The target was a DUF1285 domain-containing protein from Shewanella.

Target sequence: MTQIPDPNTQSANAMSQEGPPEAAAFAAMENMLKPAFCSEQPLFAIDEAGRWHYQGQPLPDKFARLFMGILRPDSGGWALVTPAERVKVTVARTPVVIVDFETAADQLILTCVLGSQYRVDKADISLMEEGVLISLPNLKTGSMSRACFYRYAELLLCDKD

Starting minibinder sequence: MDEREMRLLMILGEALKEEQKNGIVSYSREDVRDNLRELLRAQGFEVDEELIDIFVEYFARYQ

Structure prediction before any mutation:
Amino acid sequence: MTQIPDPNTQSANAMSQEGPPEAAAFAAMENMLKPAFCSEQPLFAIDEAGRWHYQGQPLPDKFARLFMGILRPDSGGWALVTPAERVKVTVARTPVVIVDFETAADQLILTCVLGSQYRVDKADISLMEEGVLISLPNLKTGSMSRACFYRYAELLLCDKD
Amino acid sequence: MDEREMRLLMILGEALKEEQKNGIVSYSREDVRDNLRELLRAQGFEVDEELIDIFVEYFARYQ
């Protein structure tokens, strides 16, 4: 074995050689997460009012708004997308529930229950039998609370003068 | 180390990076630490500063 002679290289042969601390920690984190993602019930839920829960506990709106930013459609449902995994989110109605709006020229400024705002064109809002379906960025969908929907329907009637 | 805690921190980190990519907010390392602590406390986890240090480095390097 012609590669033997350097005592300082034997840590590579021990297969316990540590890389940078963050690399080893990242690998450990990824290994620890795999079984939980594949086999467990959903950890996140968005309820009928558009509010988030983690393991049955309400998430503060600040974090719900942040997590909304990585929410994407996944296999007929919804998931938080990270480099390591896709974390299922159970959504009772739509991920975004609009509770207020303002008109701004030919657009609407929508405010969701979490406090985020979305500027949409009127064409992004489709009337449904008992509400609306709203097309939002990053393939997300929205609906309106009952009170918000009645205000929106009333607005449409006034515009038909 | 709790797998639920670690998963939550990884998810928060990715959410913070997505916010930065959209150009709305720039998070300093201390901002990231504060967010990690706040979330852990809000969900009833013990705050592990060593784990937070590792996650801050992870999120500085990856999407």

All structures and outcomes here were computed rather than measured, by predicting each complex and scoring its interface.

## Trial 1: E3D + L39E

In the starting binder, Glu3 on helix 1 touched target Met32, and Leu39 on helix 2 rested against target Phe63. E3D + L39E was predicted to be very damaging. The variant could not be placed reliably on the target. A charge beside an aromatic ring was a plausible cause, though neither substitution was tested alone.

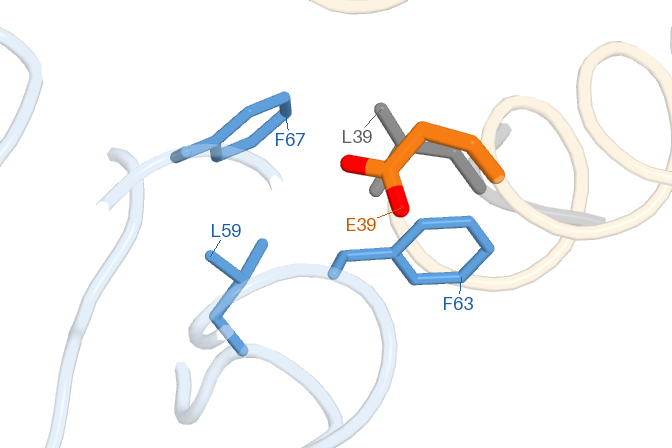
L39E, with the old side chain in gray, the new one in orange, and target Leu59, Phe63 and Phe67 in blue. Throughout, dashed lines are the polar contacts of just the one model drawn; the text follows the consensus of the predictions, so the two can differ.

## Trial 2: E19I

E19I replaced a helix 1 glutamate that lay against target Leu66. The predicted effect was strongly negative. Ile19 still reached that leucine, but binder Ile11 lost target Leu80, and binder Tyr62 lost target Phe26. The branched, nonpolar side chain may have changed how the helix sat.

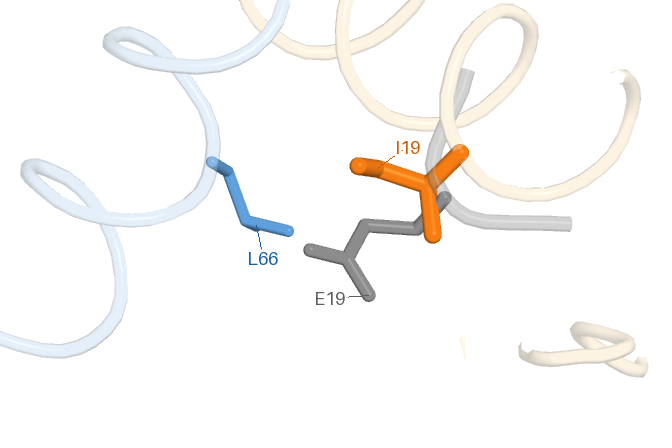
E19I beside target Leu66.

## Trial 3: A15D

Binder Ala15, on helix 1, nestled against target Leu66 and Phe67. By the score, A15D was far inferior, and no dependable binding arrangement emerged. This hydrophobic spot probably could not compensate for stripping water from a charged aspartate.

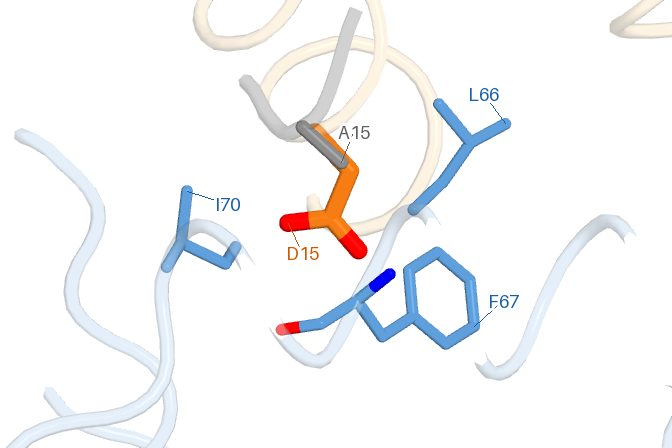
A15D overlaid on the earlier design's pose, with target Leu66, Phe67 and Ile70.

## Trial 4: E38R

E38R reversed the charge of a helix 2 residue that touched target Phe63 and formed a salt bridge with target Lys62. It was predicted to be very harmful. The binder's placement became uncertain, likely because attraction to the lysine had turned into repulsion.

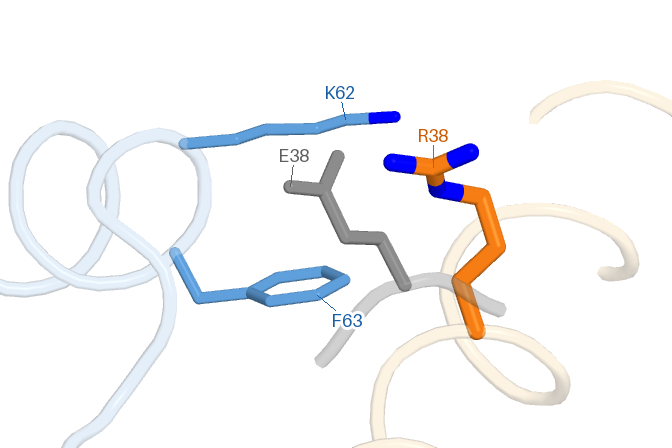
E38R with target Lys62 and Phe63.

## Trial 5: L16Q

L16Q put a polar amide on helix 1, where binder Leu16 met target Leu66. The substitution was predicted to be tolerated, and the starting design remained the current lead. Gln16 kept the contact, perhaps through the nonpolar stem of its side chain. Losses elsewhere, including the salt bridge from binder Glu18 to target Arg72, had no evident net cost.

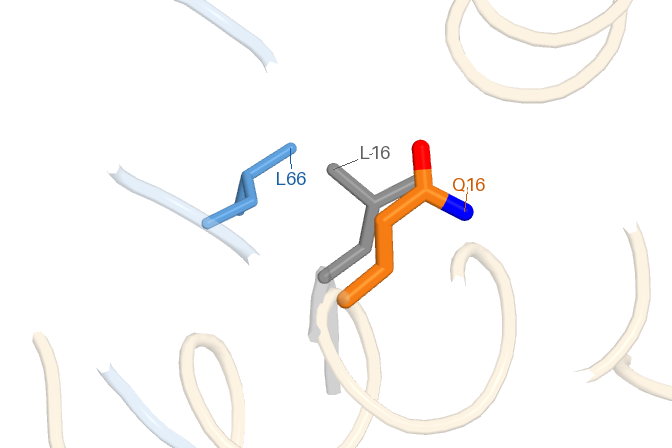
L16Q next to target Leu66.

## Trial 6: N35S + E57D

N35S + E57D shortened two binder side chains: Asn35 on helix 2, hydrogen-bonded to target Lys62, and Glu57 on helix 3, near the similarly charged target Glu22. The pair had a large negative predicted effect.

Ser35 lost the hydrogen bond and only grazed target Phe63, while Asp57 stayed near the target's negative charge. Binder Ile11 also lost target Leu80. The missing bond may have mattered, but its share could not be separated.

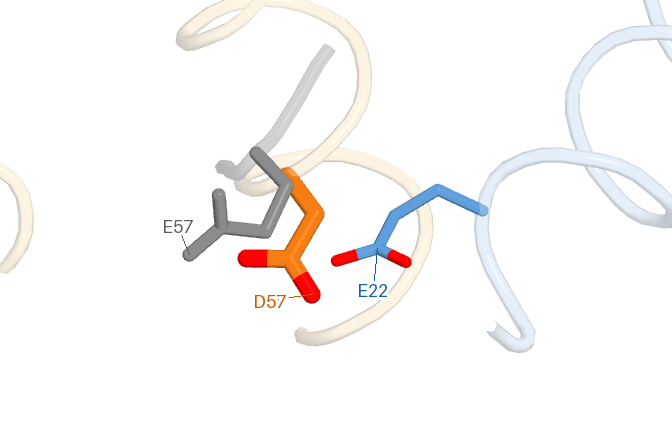
E57D near target Glu22.

## Trial 7: E57F + R61Y

E57F + R61Y placed two aromatic rings on helix 3, where binder Glu57 sat near target Glu22 and binder Arg61 just brushed it. The change was predicted to be harmless but was not kept. Phe57 leaned on that glutamate, while Tyr61 found no lasting partner. Any relief from repulsion may have been offset by removing the positive arginine.

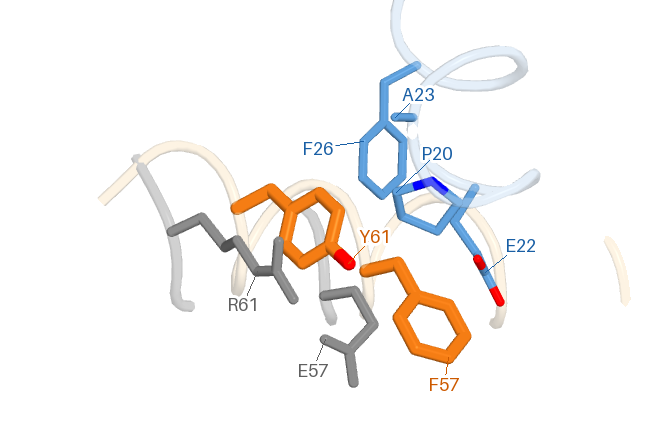
E57F + R61Y with target Pro20, Glu22, Ala23 and Phe26.

## Trial 8: L39V

L39V trimmed one carbon from the helix 2 leucine facing target Phe63. The variant was superior by the score and became the current lead. Val39 held the same contact, and binder Glu57 gained one with target Phe26. A smaller hydrophobic residue may have let the binder settle more comfortably, although the contacts did not clearly explain the gain.

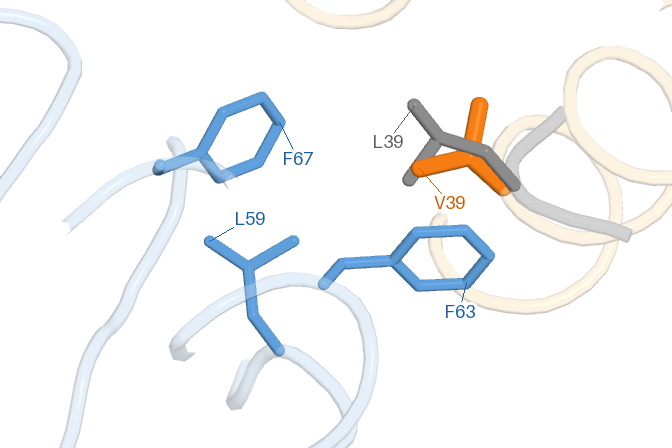
L39V with target Leu59, Phe63 and Phe67.

## Trial 9: M10H + A15S

On helix 1 of the current lead, Met10 touched target Leu33, and Ala15 touched target Leu66 and Phe67. M10H + A15S was predicted to be advantageous, and both substitutions were carried forward.

His10 kept target Leu33, reached target Thr82 and hydrogen-bonded to target Glu85. Ser15 retained both of alanine's partners. Histidine plausibly suited this boundary between nonpolar and polar surface, while serine was small and uncharged enough to fit. Neither could be credited alone.

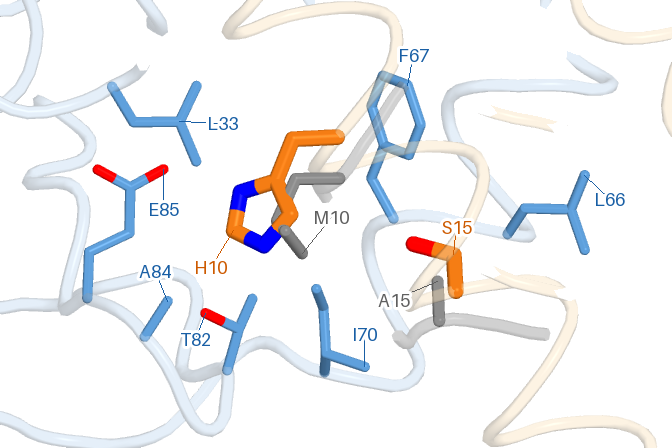
M10H + A15S with target residues including Leu33, Leu66, Phe67, Thr82 and Glu85.

## Trial 10: E3K + L16R

E3K + L16R added two positive side chains to helix 1, where Glu3 now touched target Pro35 and Leu16 touched target Leu66. The result was far inferior to the current lead by the score, and the prediction left its docking unresolved. A bulky, charged arginine may have suited the target leucine poorly, though the lysine could also have contributed.

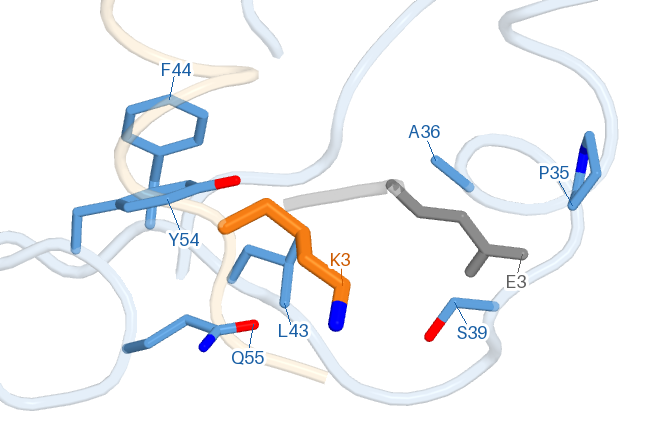
E3K overlaid on the earlier design's pose, with target residues including Pro35, Ala36 and Leu43.

## Trial 11: L16V + Q43S

Binder Leu16 contacted target Leu66, while Gln43 on helix 2 touched target Leu59 and hydrogen-bonded to the backbone of target Pro58. Shortening both with L16V + Q43S was predicted to be highly damaging.

The binder moved, Val16 had no consistent partner, and Ser43 met target Tyr54 instead. Binder His10 switched its hydrogen bond from target Glu85 to Thr82. Both replacements probably lacked the reach of the originals.

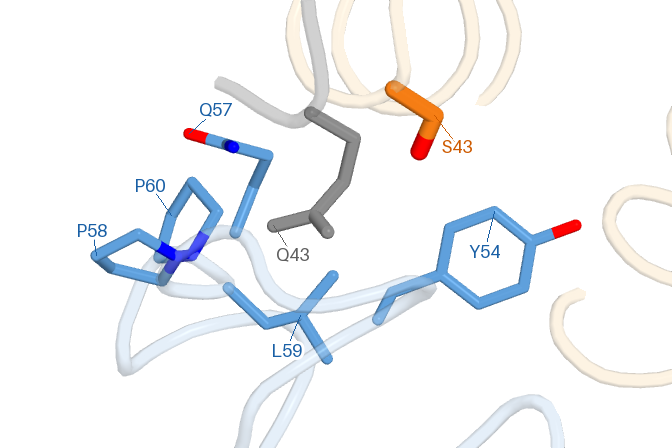
Q43S with target Tyr54, Gln57, Pro58, Leu59 and Pro60.

## Trial 12: M6R + E14V

M6R + E14V changed two helix 1 residues: Met6, against target Met32, and Glu14, against target Thr82. The predicted effect was positive, making this the current lead.

Both new residues kept those partners, and Val14 added target Ile70. The binder also repositioned, bringing its Leu51 to target Met32 and its Arg61 into a salt bridge with target Glu22. Valine may have extended the hydrophobic face, but the gain belonged to the pair.

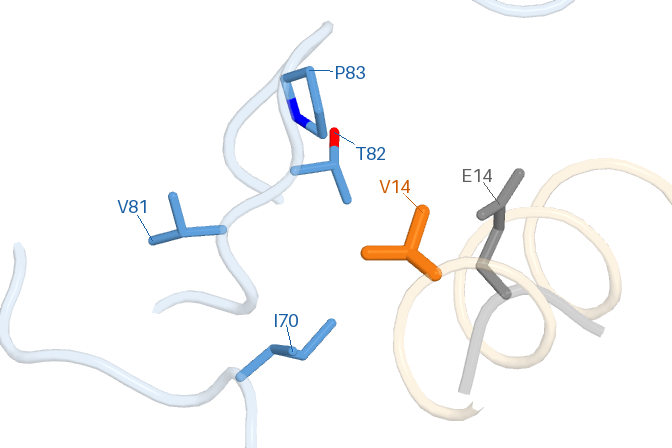
E14V with target Ile70, Val81, Thr82 and Pro83.

## Trial 13: R6L + E19L

R6L + E19L put leucines where binder Arg6 met target Met32 and binder Glu19 met target Leu66. Together they were predicted to be very harmful.

Leu6 only skimmed target Leu33 and Ala36, and Leu19 hardly reached target Leu66. Despite some new contacts elsewhere, binder His10 lost target Glu85, and binder Val14 lost target Ile70. Alongside E19I, this suggested that position 19 disfavored hydrophobic replacements, although R6L could have shared the blame.

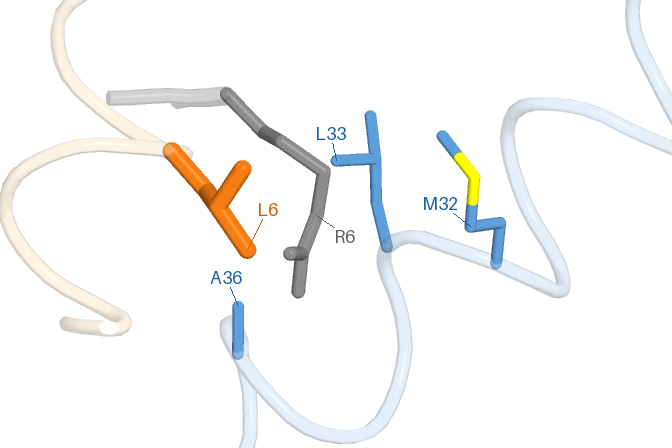
R6L with target Met32, Leu33 and Ala36.

## Trial 14: F45H + Y58D

Phe45, in a binder loop, lightly touched target Tyr54 and Gln55, while Tyr58 on helix 3 lay against target Phe26 and Met29. F45H + Y58D had a neutral predicted effect, so the current lead stood.

His45 hydrogen-bonded to target Tyr54, whereas Asp58 made no persistent contact. Helix 1 gained hydrogen bonds to target Thr82 and the Leu66 backbone but lost contacts with target Met32 and Leu33. Gains and losses may have cancelled.

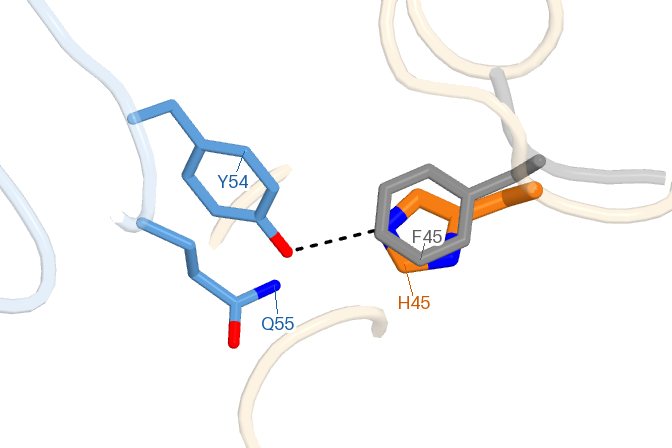
F45H beside target Tyr54 and Gln55.

## Trial 15: L12I + V39L

L12I + V39L altered binder Leu12, which touched target Phe63 and Phe67, and reverted binder Val39, which also touched Phe63. The variant was inferior by the score.

Both positions kept their partners, and Ile12 added target Leu66. Binder Arg6 and His10 found new hydrogen bonds, but target Glu85 lost its salt bridge to binder Arg7 and its hydrogen bond to His10. The decline was consistent with undoing L39V, leaving the effect of L12I uncertain.

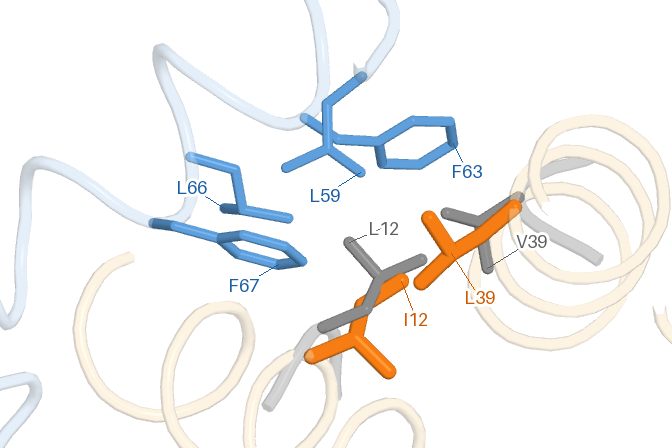
L12I + V39L with target Leu59, Phe63, Leu66 and Phe67.

## Trial 16: E3Y

E3Y introduced a ring near the start of helix 1, where Glu3 made only glancing contact with target Ala36. It was predicted to be tolerated and was not adopted. Tyr3 sat more fully against that alanine, while binder Met1 lost target Met32, possibly an even trade at the interface's edge.

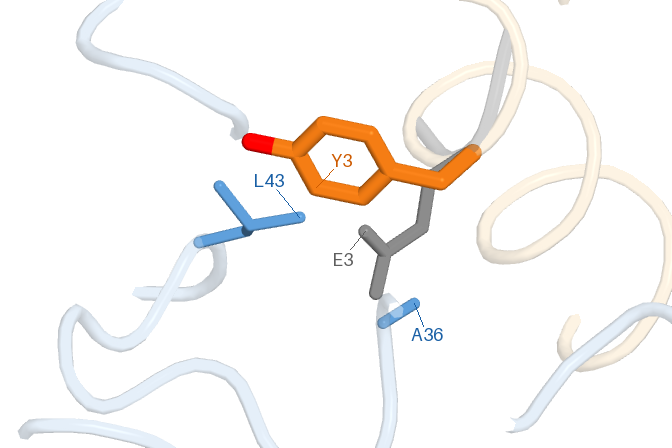
E3Y with target Ala36 and Leu43.

## Trial 17: H10D + Y62N

Binder His10 touched target Leu33 and Thr82 and hydrogen-bonded to target Glu85, while Tyr62, in the binder's tail, touched target Pro83. H10D + Y62N was predicted to be harmful.

Asp10 put a negative charge beside target Glu85, and Asn62 had no stable partner. The binder shifted, and its Met1, Arg6 and Leu51 lost target Met32. Charge repulsion and the missing tyrosine ring were both plausible causes.

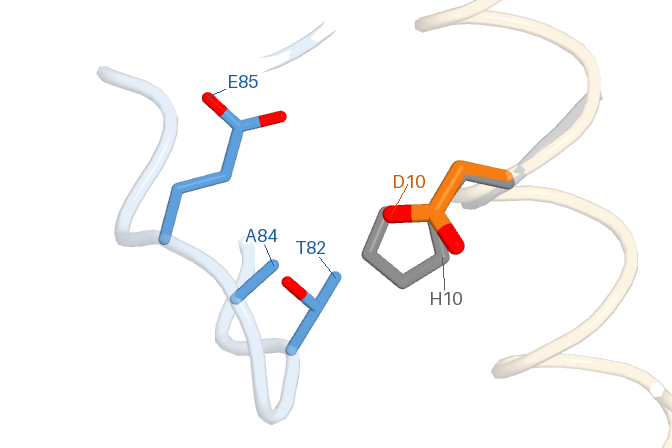
H10D with target Thr82, Ala84 and Glu85, the old binder overlaid on the new pose.

## What the predictions favored

The best design came from trial 12 and carried M6R + M10H + E14V + A15S + L39V. It was far superior to the start by the score, with a confidently predicted interface.

Final sequence: MDERERRLLHILGVSLKEEQKNGIVSYSREDVRDNLREVLRAQGFEVDEELIDIFVEYFARYQ

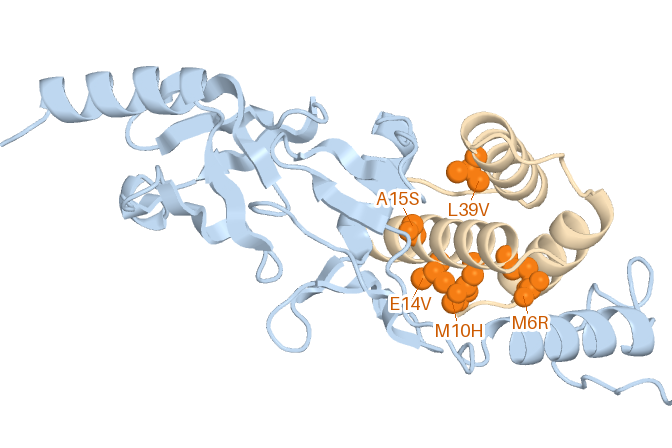
The final complex, with the target in pale blue, the binder in pale orange and side chains changed from the start as orange spheres.

The predictions favored a hydrophobic center, with binder Leu8, Ile11, Leu12, Val14 and Val39 covering a target patch that included Phe44, Phe63, Phe67 and Ile70. Valine was preferred to leucine at binder position 39. Beside target Leu66, position 15 suited a small, uncharged residue, position 16 accepted leucine or glutamine, and position 19 did best as glutamate.

Around that center, the favored design matched polar partners: binder Arg7 and His10 with target Glu85, binder Asn35 and Glu38 with target Lys62, and binder Gln43 with the target's Pro58 backbone.

The clearest things to avoid were aspartate at binder position 15, arginine at 38 and isoleucine at 19. Paired substitutions argued more tentatively against acids at 10 or 39 and shorter side chains at 16, 35 or 43. Overall, the predictions favored side chains whose size and charge fitted their neighbors, and added hydrophobicity was no guarantee of improvement.